Biochemist: The target is the damage-inducible protein DinB from Alphaproteobacteria: MLLAADHVRLLARYNAWQNAQVMRAVDGVSLKLLTEDHGAFFGSILGTLNHILWADRLWLHRFGAKVATPEGSMEASTTLTPTGAAWSAERFATDGALRLWARDLHSIDLTGDLRWFSAVKGAEVSRPMALCVTHFFNHQTHHRGQVHAMLTRAGLPAPVTDLVFMPEEAQ

The starting binder is a nanobody: QVQLVESGGGLVQAEGSLRLSCLVSGDVDYIMIMGWYRQAPGKQREFVARIFSSGIISYADSVRGRFTISKDNSKKTLYLQMGSLQPEDTAVYYCRLKNRGSYWGQGTQVTVSS

The two are predicted to dock like this:
């Protein structure tokens, strides 16, 4: 078994736990600081957060969750929301949908392939469902690492990231 | 109450064709996945084909190019068109509907003789 449904539930909880800390870290922070280019792959804190949110919605939609396809292309993903407050609200809603999708996930849902049109490849692609779900969480963690670096560089609070310290009551 | 009833199974010679139907009854809100799964004797139930709410359709590698899943929302029916059947396709075929819960039909036997 490449990926168990309980592992997906754990990762969905971890994702929400991490995002809640980021929401607190950016709360009340000026738009200027959040959009400042720190040289990251997507430039800024807000740009990177927007890209993660955009990608998460796209994947959740592909997985059949009750989430609309995000507006705009991957290239425009960095501007998905205009402010930290807007990002926080939309991230919170998306984490809720992710948690519900993961709660209701059965092991058989992780079998077989997922086929979609890839803008990156310019073609239809087919990949194992378990690989797509693994990529979904790996992508979050990768870019949240970039956000963590920008937060610390800016003198803002950074998340506690060690999964082993996640509270048991993440519901 | 959601109920799923499969039909269309039977005995067919290798390289033959069958069309399975799954009639959905009851009130159904948001459907995340509708799909076909199968279980051969002594094996675990395995994925065959599914349609996500996004419209994405997926097939198991073993059936891709031979089977076609489709649905008719007006008839509340999911279909599996099975072509180029092989003895390895012999199994009980189950229809599944997933929303917040997961619902299964009682299954229909498909037997492919060599």
């Amino acid at each position: 078994m490449l990926l168990a449904a309980d592992h997906v539930r754990l990762l969905a909880r971890y994702n929400a736990w991490q995002n809640a800390q980021v929401m607190r870290a950016v709360d009340g922070v000026s738009l200027k600081l959040l959009t400042e280019d720190h040289g990251a792959f997507f430039g800024s804190i807000l740009g990177t957060l927007n890209h993660i949110l955009w990608a998460d919605r796209l994947w959740l939609h592909r997985f059949g969750a009750k989430v609309a396809t995000p507006e705009g292309s991957m290239e425009a993903s960095t501007t998905l929301t205009p402010t930290g407050a807007a990002w926080s609200a939309e991230r919170f809603a998306t984490d809720g949908a992710l948690r519900l999708w993961a709660r209701d996930l059965h092991s058989i849902d992780l079998t077989g392939d997922l086929r979609w049109f890839s803008a990156v490849k310019g073609a239809e692609v087919s990949r194992p469902m378990a690989l797509c779900v693994t990529h979904f969480f790996n992508h979050q963690t990768h870019h949240r690492g970039q956000v963590h670096a920008m937060l610390t560089r800016a003198g803002l609070p950074a998340p506690v990231t060690d999964l082993v310290f996640m509270p048991e009551e993440a519901q | 109450q959601v109920q799923l009833v499969e039909s269309g199974g039977g005995l067919v010679q290798a390289e033959g064709s069958l069309r399975l139907s799954c009639l959905v009854s009851g009130d159904v809100d948001y459907i995340m996945i509708m799909g076909w799964y199968r279980q051969a004797p002594g094996k675990q139930r395995e994925f065959v084909a599914r349609i996500f709410s996004s419209g994405i359709i997926s097939y198991a590698d073993s059936v891709r190019g031979r089977f076609t899943i489709s649905k008719d929302n007006s008839k509340k029916t999911l279909y599996l068109q099975m072509g180029s059947l092989q003895p390895e396709d012999t199994a009980v075929y189950y229809c599944r509907l997933k929303n917040r819960g997961s619902y299964w039909g009682q299954g229909t036997q498909v037997t492919v003789s060599s």

How does it sit?

Structural biologist: Every structure and binding outcome here is a computer prediction, not a measurement. Numbering runs sequentially along each chain, without an antibody scheme. The binder's CDR1 lies against the target's Gly64 to Lys66 loop. CDR2 spans target residues 61 to 64 and the strand around Leu114, while CDR3 faces the target's Asp104 and Asp109. Framework aromatics rest on target Ile108 and Gly112.

Biochemist: Does leucine in place of the binder's Phe52 weaken binding?

Structural biologist: Yes, it is predicted to be far weaker. In CDR2, Phe52 nestles against the target's Phe63, Leu114 and Met129, whereas the leucine design has no reliable placement. A smaller, nonaromatic side chain probably fills this hydrophobic patch poorly. The starting design remains our template, the best so far, on which edits are made.

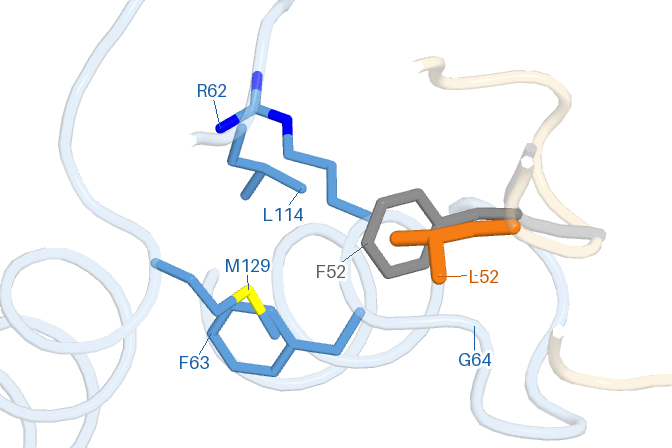
Leucine (orange) in place of Phe52 (gray), with target residues including Phe63, Leu114 and Met129 in blue. These views use one predicted model apiece and draw its polar contacts as dashes; the text follows the consensus of the predictions, so the two can differ.

Biochemist: What would you anticipate from isoleucine in place of Met32, in CDR1?

Structural biologist: A decline in predicted binding. Both side chains lie against the target's Gly64, so the contacts don't explain the difference.

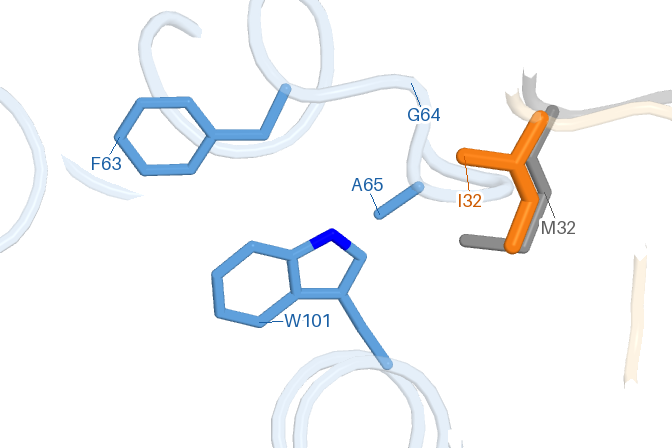
Isoleucine in place of Met32, near target Gly64 and Trp101.

Biochemist: Is leucine in place of Ile56, in CDR2, an improvement on the template?

Structural biologist: Yes, a large predicted improvement. Isoleucine touches the target's Arg62 and Leu114; leucine keeps Arg62 and exchanges Leu114 for Trp116. Branching farther from the backbone may help it reach that broad aromatic surface. This design becomes the template.

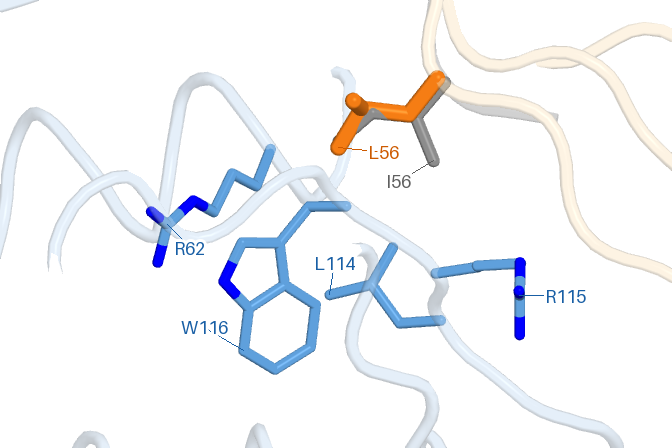
Leucine in place of Ile56, with target Arg62, Leu114 and Trp116.

Biochemist: Imagine tyrosine in place of each of the template's Arg50, Phe52 and Arg96. How would affinity compare?

Structural biologist: Predicted affinity is far lower, and no dependable pose emerges. In the template, CDR2's Arg50 hydrogen-bonds to the backbone of target Thr111 and Asp113, and CDR3's Arg96 forms a salt bridge with target Asp109. The tyrosines remove both charges and bring a hydroxyl to Phe52's hydrophobic patch. Any of these could be responsible.

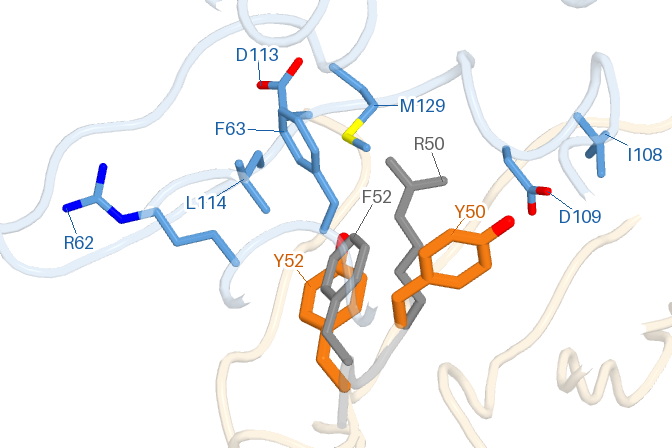
Tyrosines in place of Arg50 and Phe52, overlaid on the template's pose near target Phe63, Asp109 and Asp113.

Biochemist: Might glycine in place of Arg100, in CDR3, make a weaker binder?

Structural biologist: Yes, weaker as modelled. Arg100 sits near the target's similarly charged Arg103, while glycine only grazes target Asp104. Removing that repulsion looks helpful, and binder Ser58 and Lys98 gain some packing, so the contacts leave this decline unexplained.

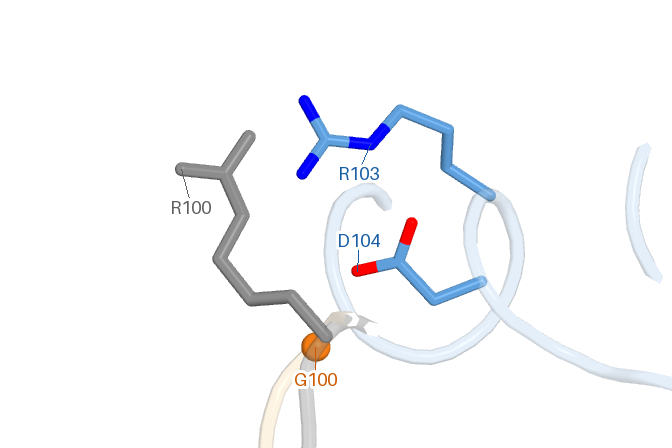
Glycine in place of Arg100, beside target Arg103 and Asp104.

Biochemist: What would you expect from arginine in place of the binder's Lys98, together with glycine in place of Arg100?

Structural biologist: An improvement in predicted binding. Lys98 bonds to the backbone of target Asp104 and pairs with Asp109. Arg98 forms salt bridges with both aspartates, bonds to the backbone of target Trp101 and leans on Leu105. Gly100's backbone now bonds to target Arg103 and Asp104. Since glycine alone fares worse, the arginine makes the difference here, plausibly because its broad guanidinium group engages several partners at once. Both edits enter the template.

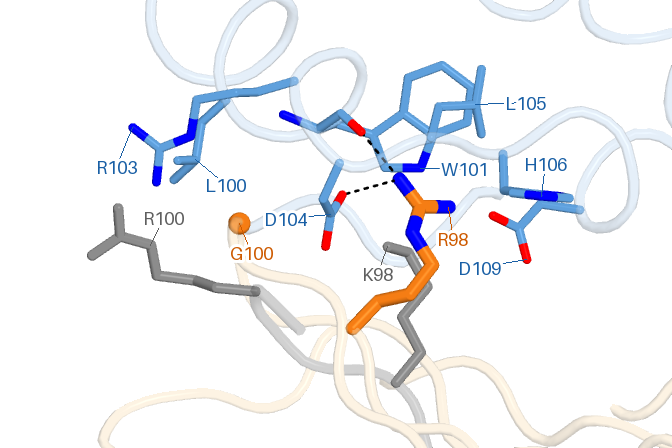
Arginine in place of Lys98 and glycine in place of Arg100, with target Trp101, Arg103, Asp104 and Asp109.

Biochemist: Do isoleucine in place of Met32 and glycine in place of Ser53 improve on that template?

Structural biologist: No, the prediction is a large step backward, without a convincing pose. The template's Met32 now reaches target Leu100 and Trp101 as well as Gly64, and Ser53 in CDR2 bonds to Gly64's backbone. Both edits put contacts at risk, and this design cannot separate their effects.

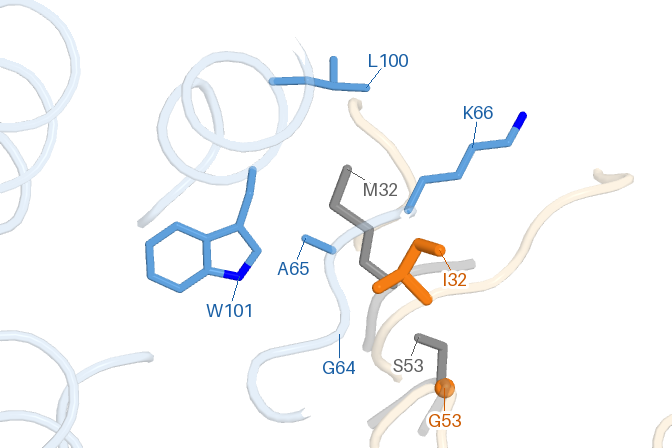
Isoleucine in place of Met32 and glycine in place of Ser53, overlaid on the template's pose near target Gly64, Leu100 and Trp101.

Biochemist: Suppose the only edit to this template is leucine in place of Phe52. How does affinity compare?

Structural biologist: Computed affinity is again far lower. The phenyl ring here covers target Phe63, Gly64, Leu114 and Met129, and with leucine the binder's placement is uncertain. The edits adopted elsewhere apparently cannot make up for that ring.

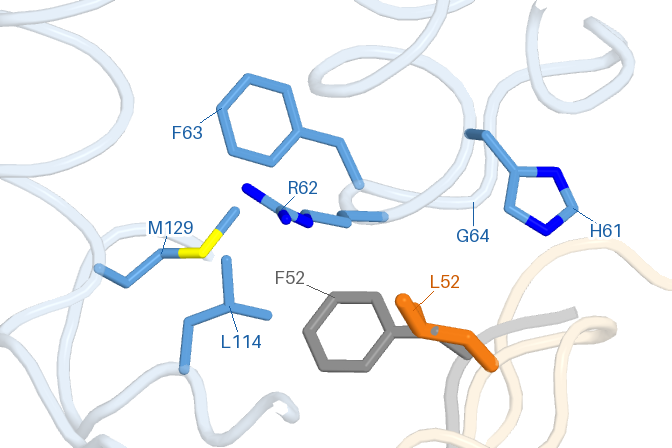
Leucine in place of Phe52, overlaid on the template's pose beside target Phe63, Gly64, Leu114 and Met129.

Biochemist: Is the binder weaker with isoleucine in place of Met32 and leucine in place of Phe52 together?

Structural biologist: Yes, far weaker in the prediction, with no trustworthy pose. The original side chains both touch target Gly64 and each has its own hydrophobic partners. Each edit fares poorly alone, and neither appears to compensate for the other.

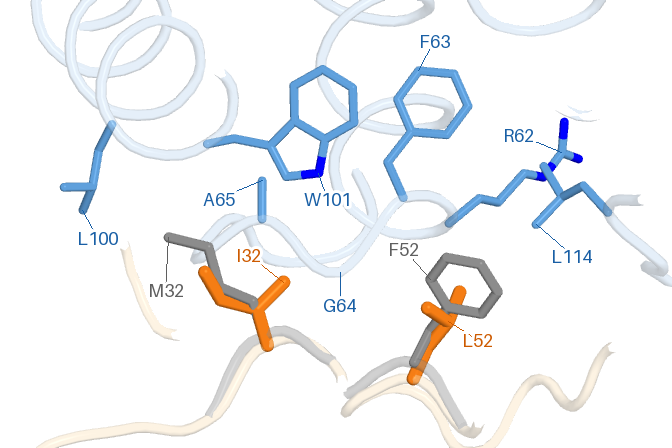
Isoleucine in place of Met32 and leucine in place of Phe52, overlaid on the template's pose near target Phe63, Trp101 and Leu114.

Biochemist: What do you anticipate for a binder with leucine in place of Ile33, glycine in place of Arg96 and lysine in place of Arg98?

Structural biologist: A steep predicted decline, and no clear docking position. Ile33 in CDR1 only brushes target Phe63, but both arginines engage target Asp104 and Asp109. Glycine removes a charge and lysine offers fewer hydrogen bonds, so I suspect a loosened hold on that acidic patch, though no edit is isolated.

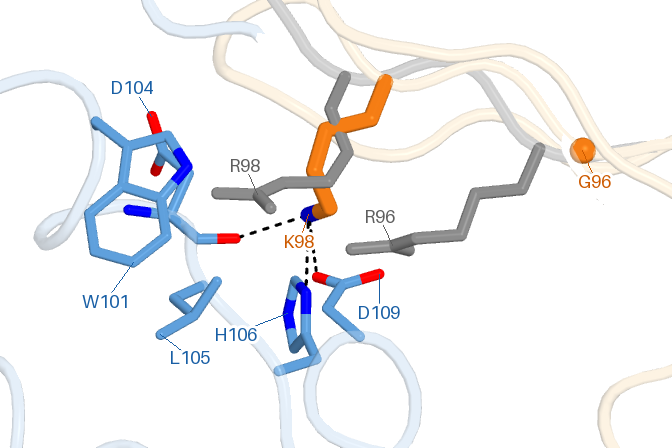
Glycine in place of Arg96 and lysine in place of Arg98, with target Asp104, His106 and Asp109.

Biochemist: Is asparagine in place of Tyr30, plus glutamine in place of Arg50, an improvement on the template?

Structural biologist: No, it is a big step backward as modelled, and the pose is unresolved. CDR1's Tyr30 lies on target Ala65 and Lys66, while Arg50 bonds to the target backbone at Asp109, Thr111 and Asp113. The shorter amides may be unable to reproduce either the ring's packing or the arginine's reach.

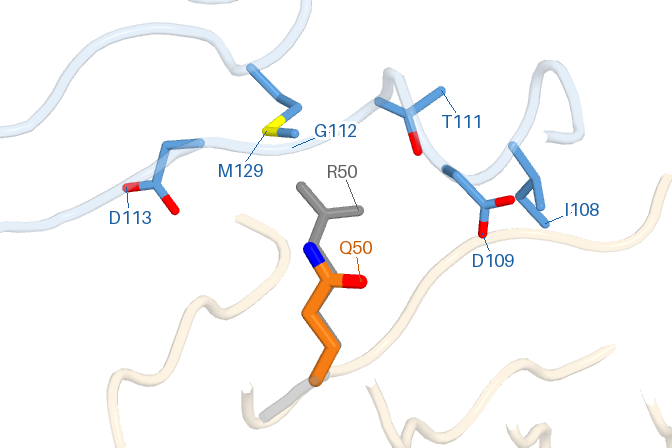
Glutamine in place of Arg50, overlaid on the template's pose near target Asp109, Thr111 and Asp113.

Biochemist: Imagine the template with aspartate in place of Ser53, arginine in place of Ser54 and glutamine in place of Arg96. Where does its affinity stand?

Structural biologist: Far lower, by prediction, and the binder shifts. Position 53 trades its bond to target Gly64 for one to His61. Ser54 rests on that histidine, whereas Arg54 finds no steady partner. Gln96 hydrogen-bonds to target Asp109 but cannot form the salt bridge. Binder Tyr30 and Met32 also lose contacts, so the cause may be spread across the interface.

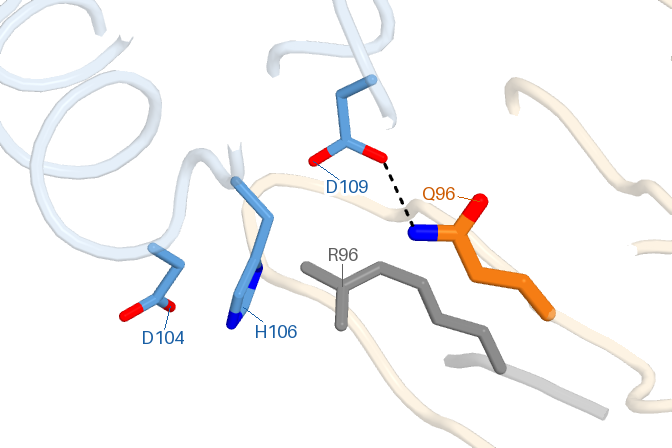
Glutamine in place of Arg96, with target Asp104, His106 and Asp109.

Biochemist: Does isoleucine in place of Met32, by itself, weaken the current template's binding?

Structural biologist: Yes, it is expected to be far weaker. Isoleucine keeps target Gly64 but loses Leu100 and Trp101, and binder Arg96 loses its bond to target Asp104. Methionine's longer, flexible chain probably reaches where a branched one cannot. This edit could also account for the earlier decline when it is paired with Gly53.

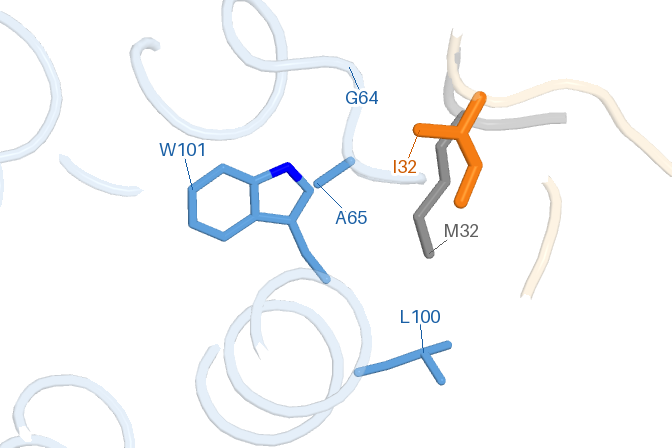
Isoleucine in place of Met32, with target Gly64, Leu100 and Trp101.

Biochemist: What would you expect from isoleucine in place of Phe52, glycine in place of Ser54 and phenylalanine in place of Leu56, all in CDR2?

Structural biologist: A large drop in predicted binding. Ile52 merely skims the target's Phe63, Leu114 and Met129, Gly54 hardly reaches target His61, and binder Arg96 loses its bond to target Asp104. Phe56 keeps target Arg62 and Trp116 and adds His61. Losing the ring at 52 is a likely cause, given how leucine fares there, but the edits are not separated.

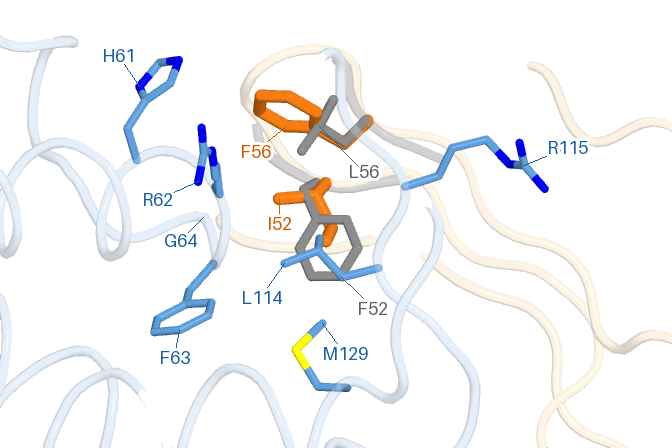
Isoleucine in place of Phe52 and phenylalanine in place of Leu56, with target His61, Arg62, Phe63, Leu114 and Met129.

Biochemist: Is a binder with methionine in place of Ile33, glycine in place of Ser53 and valine in place of Gly101 an improvement on the template?

Structural biologist: Yes, a predicted improvement, and all three edits carry forward. Position 33 moves its faint contact from target Phe63 to Asp109, Gly53 gives up serine's bond to target Gly64, and Val101 in CDR3 keeps the backbone bond to target Asp104. Elsewhere, binder Tyr30 gains a hydrogen bond to target Gly64 and binder Ser102 one to target His106, although the binder's Phe52 and Arg98 shed a little packing. The benefit may come from the loops settling differently, and no single edit can be credited.

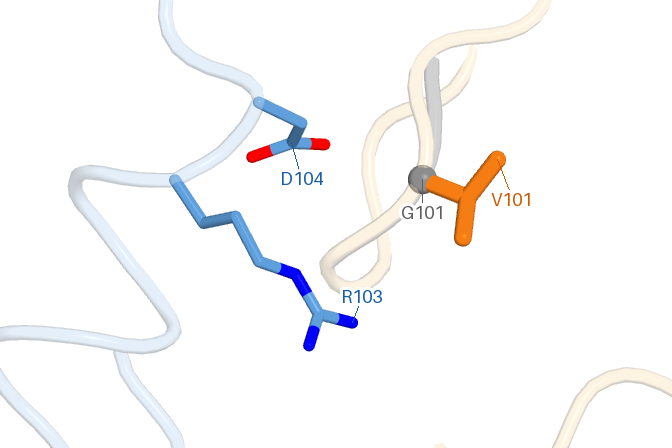
Valine in place of Gly101, beside target Arg103 and Asp104.

Biochemist: Imagine that template differing only by arginine in place of Val101. How would its affinity compare?

Structural biologist: Predicted affinity is roughly unchanged, so the template keeps valine. Both residues bond to target Asp104 through their backbone, which may be why the side chain matters little.

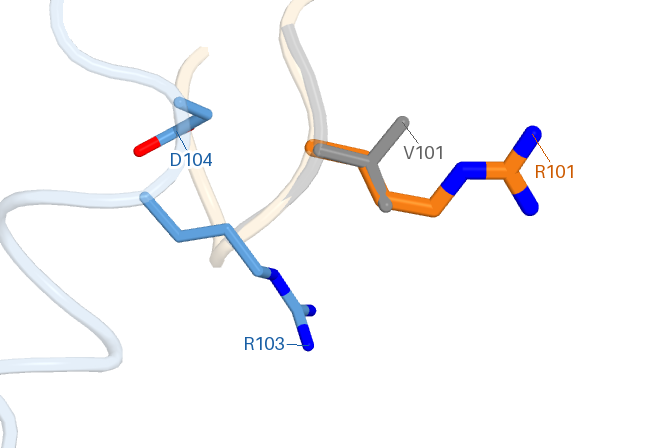
Arginine in place of Val101, beside target Arg103 and Asp104.

Biochemist: Which design is best overall?

Structural biologist: The one carrying Met33, Gly53, Leu56, Arg98, Gly100 and Val101. It is predicted to bind far better than the start, with a confidently modelled interface. Its sequence is: QVQLVESGGGLVQAEGSLRLSCLVSGDVDYIMMMGWYRQAPGKQREFVARIFGSGLISYADSVRGRFTISKDNSKKTLYLQMGSLQPEDTAVYYCRLRNGVSYWGQGTQVTVSS

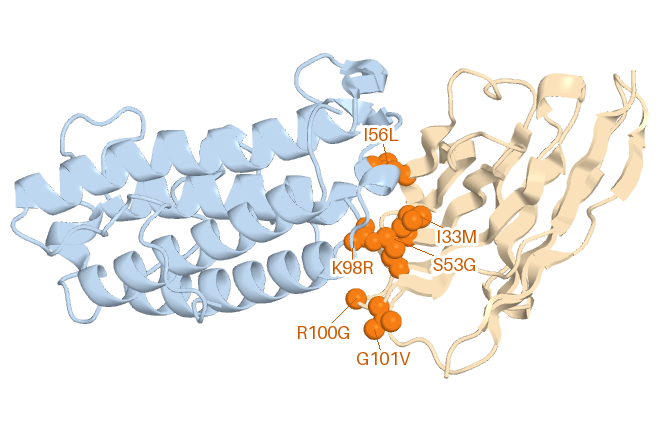
The final complex, with the target pale blue, the binder pale orange and side chains that differ from the start as orange spheres.

Biochemist: What does this target want from a binder?

Structural biologist: The predictions favor well-shaped hydrophobic side chains: phenylalanine at 52 against target Phe63, Leu114 and Met129, leucine at 56 against target Arg62 and Trp116, and methionine at 32 reaching target Leu100 and Trp101. They also favor arginine at 98, alongside Gly100, to bridge target Asp104 and Asp109. The binder's Tyr30, Arg50 and Arg96 look worth keeping, though they are only ever changed in combination, while position 101 takes valine or arginine about equally well. The predictions argue against smaller aliphatic residues at 52, isoleucine at 32, and glycine at 100 without Arg98, and less certainly against removing the positive charge at 50 or 96.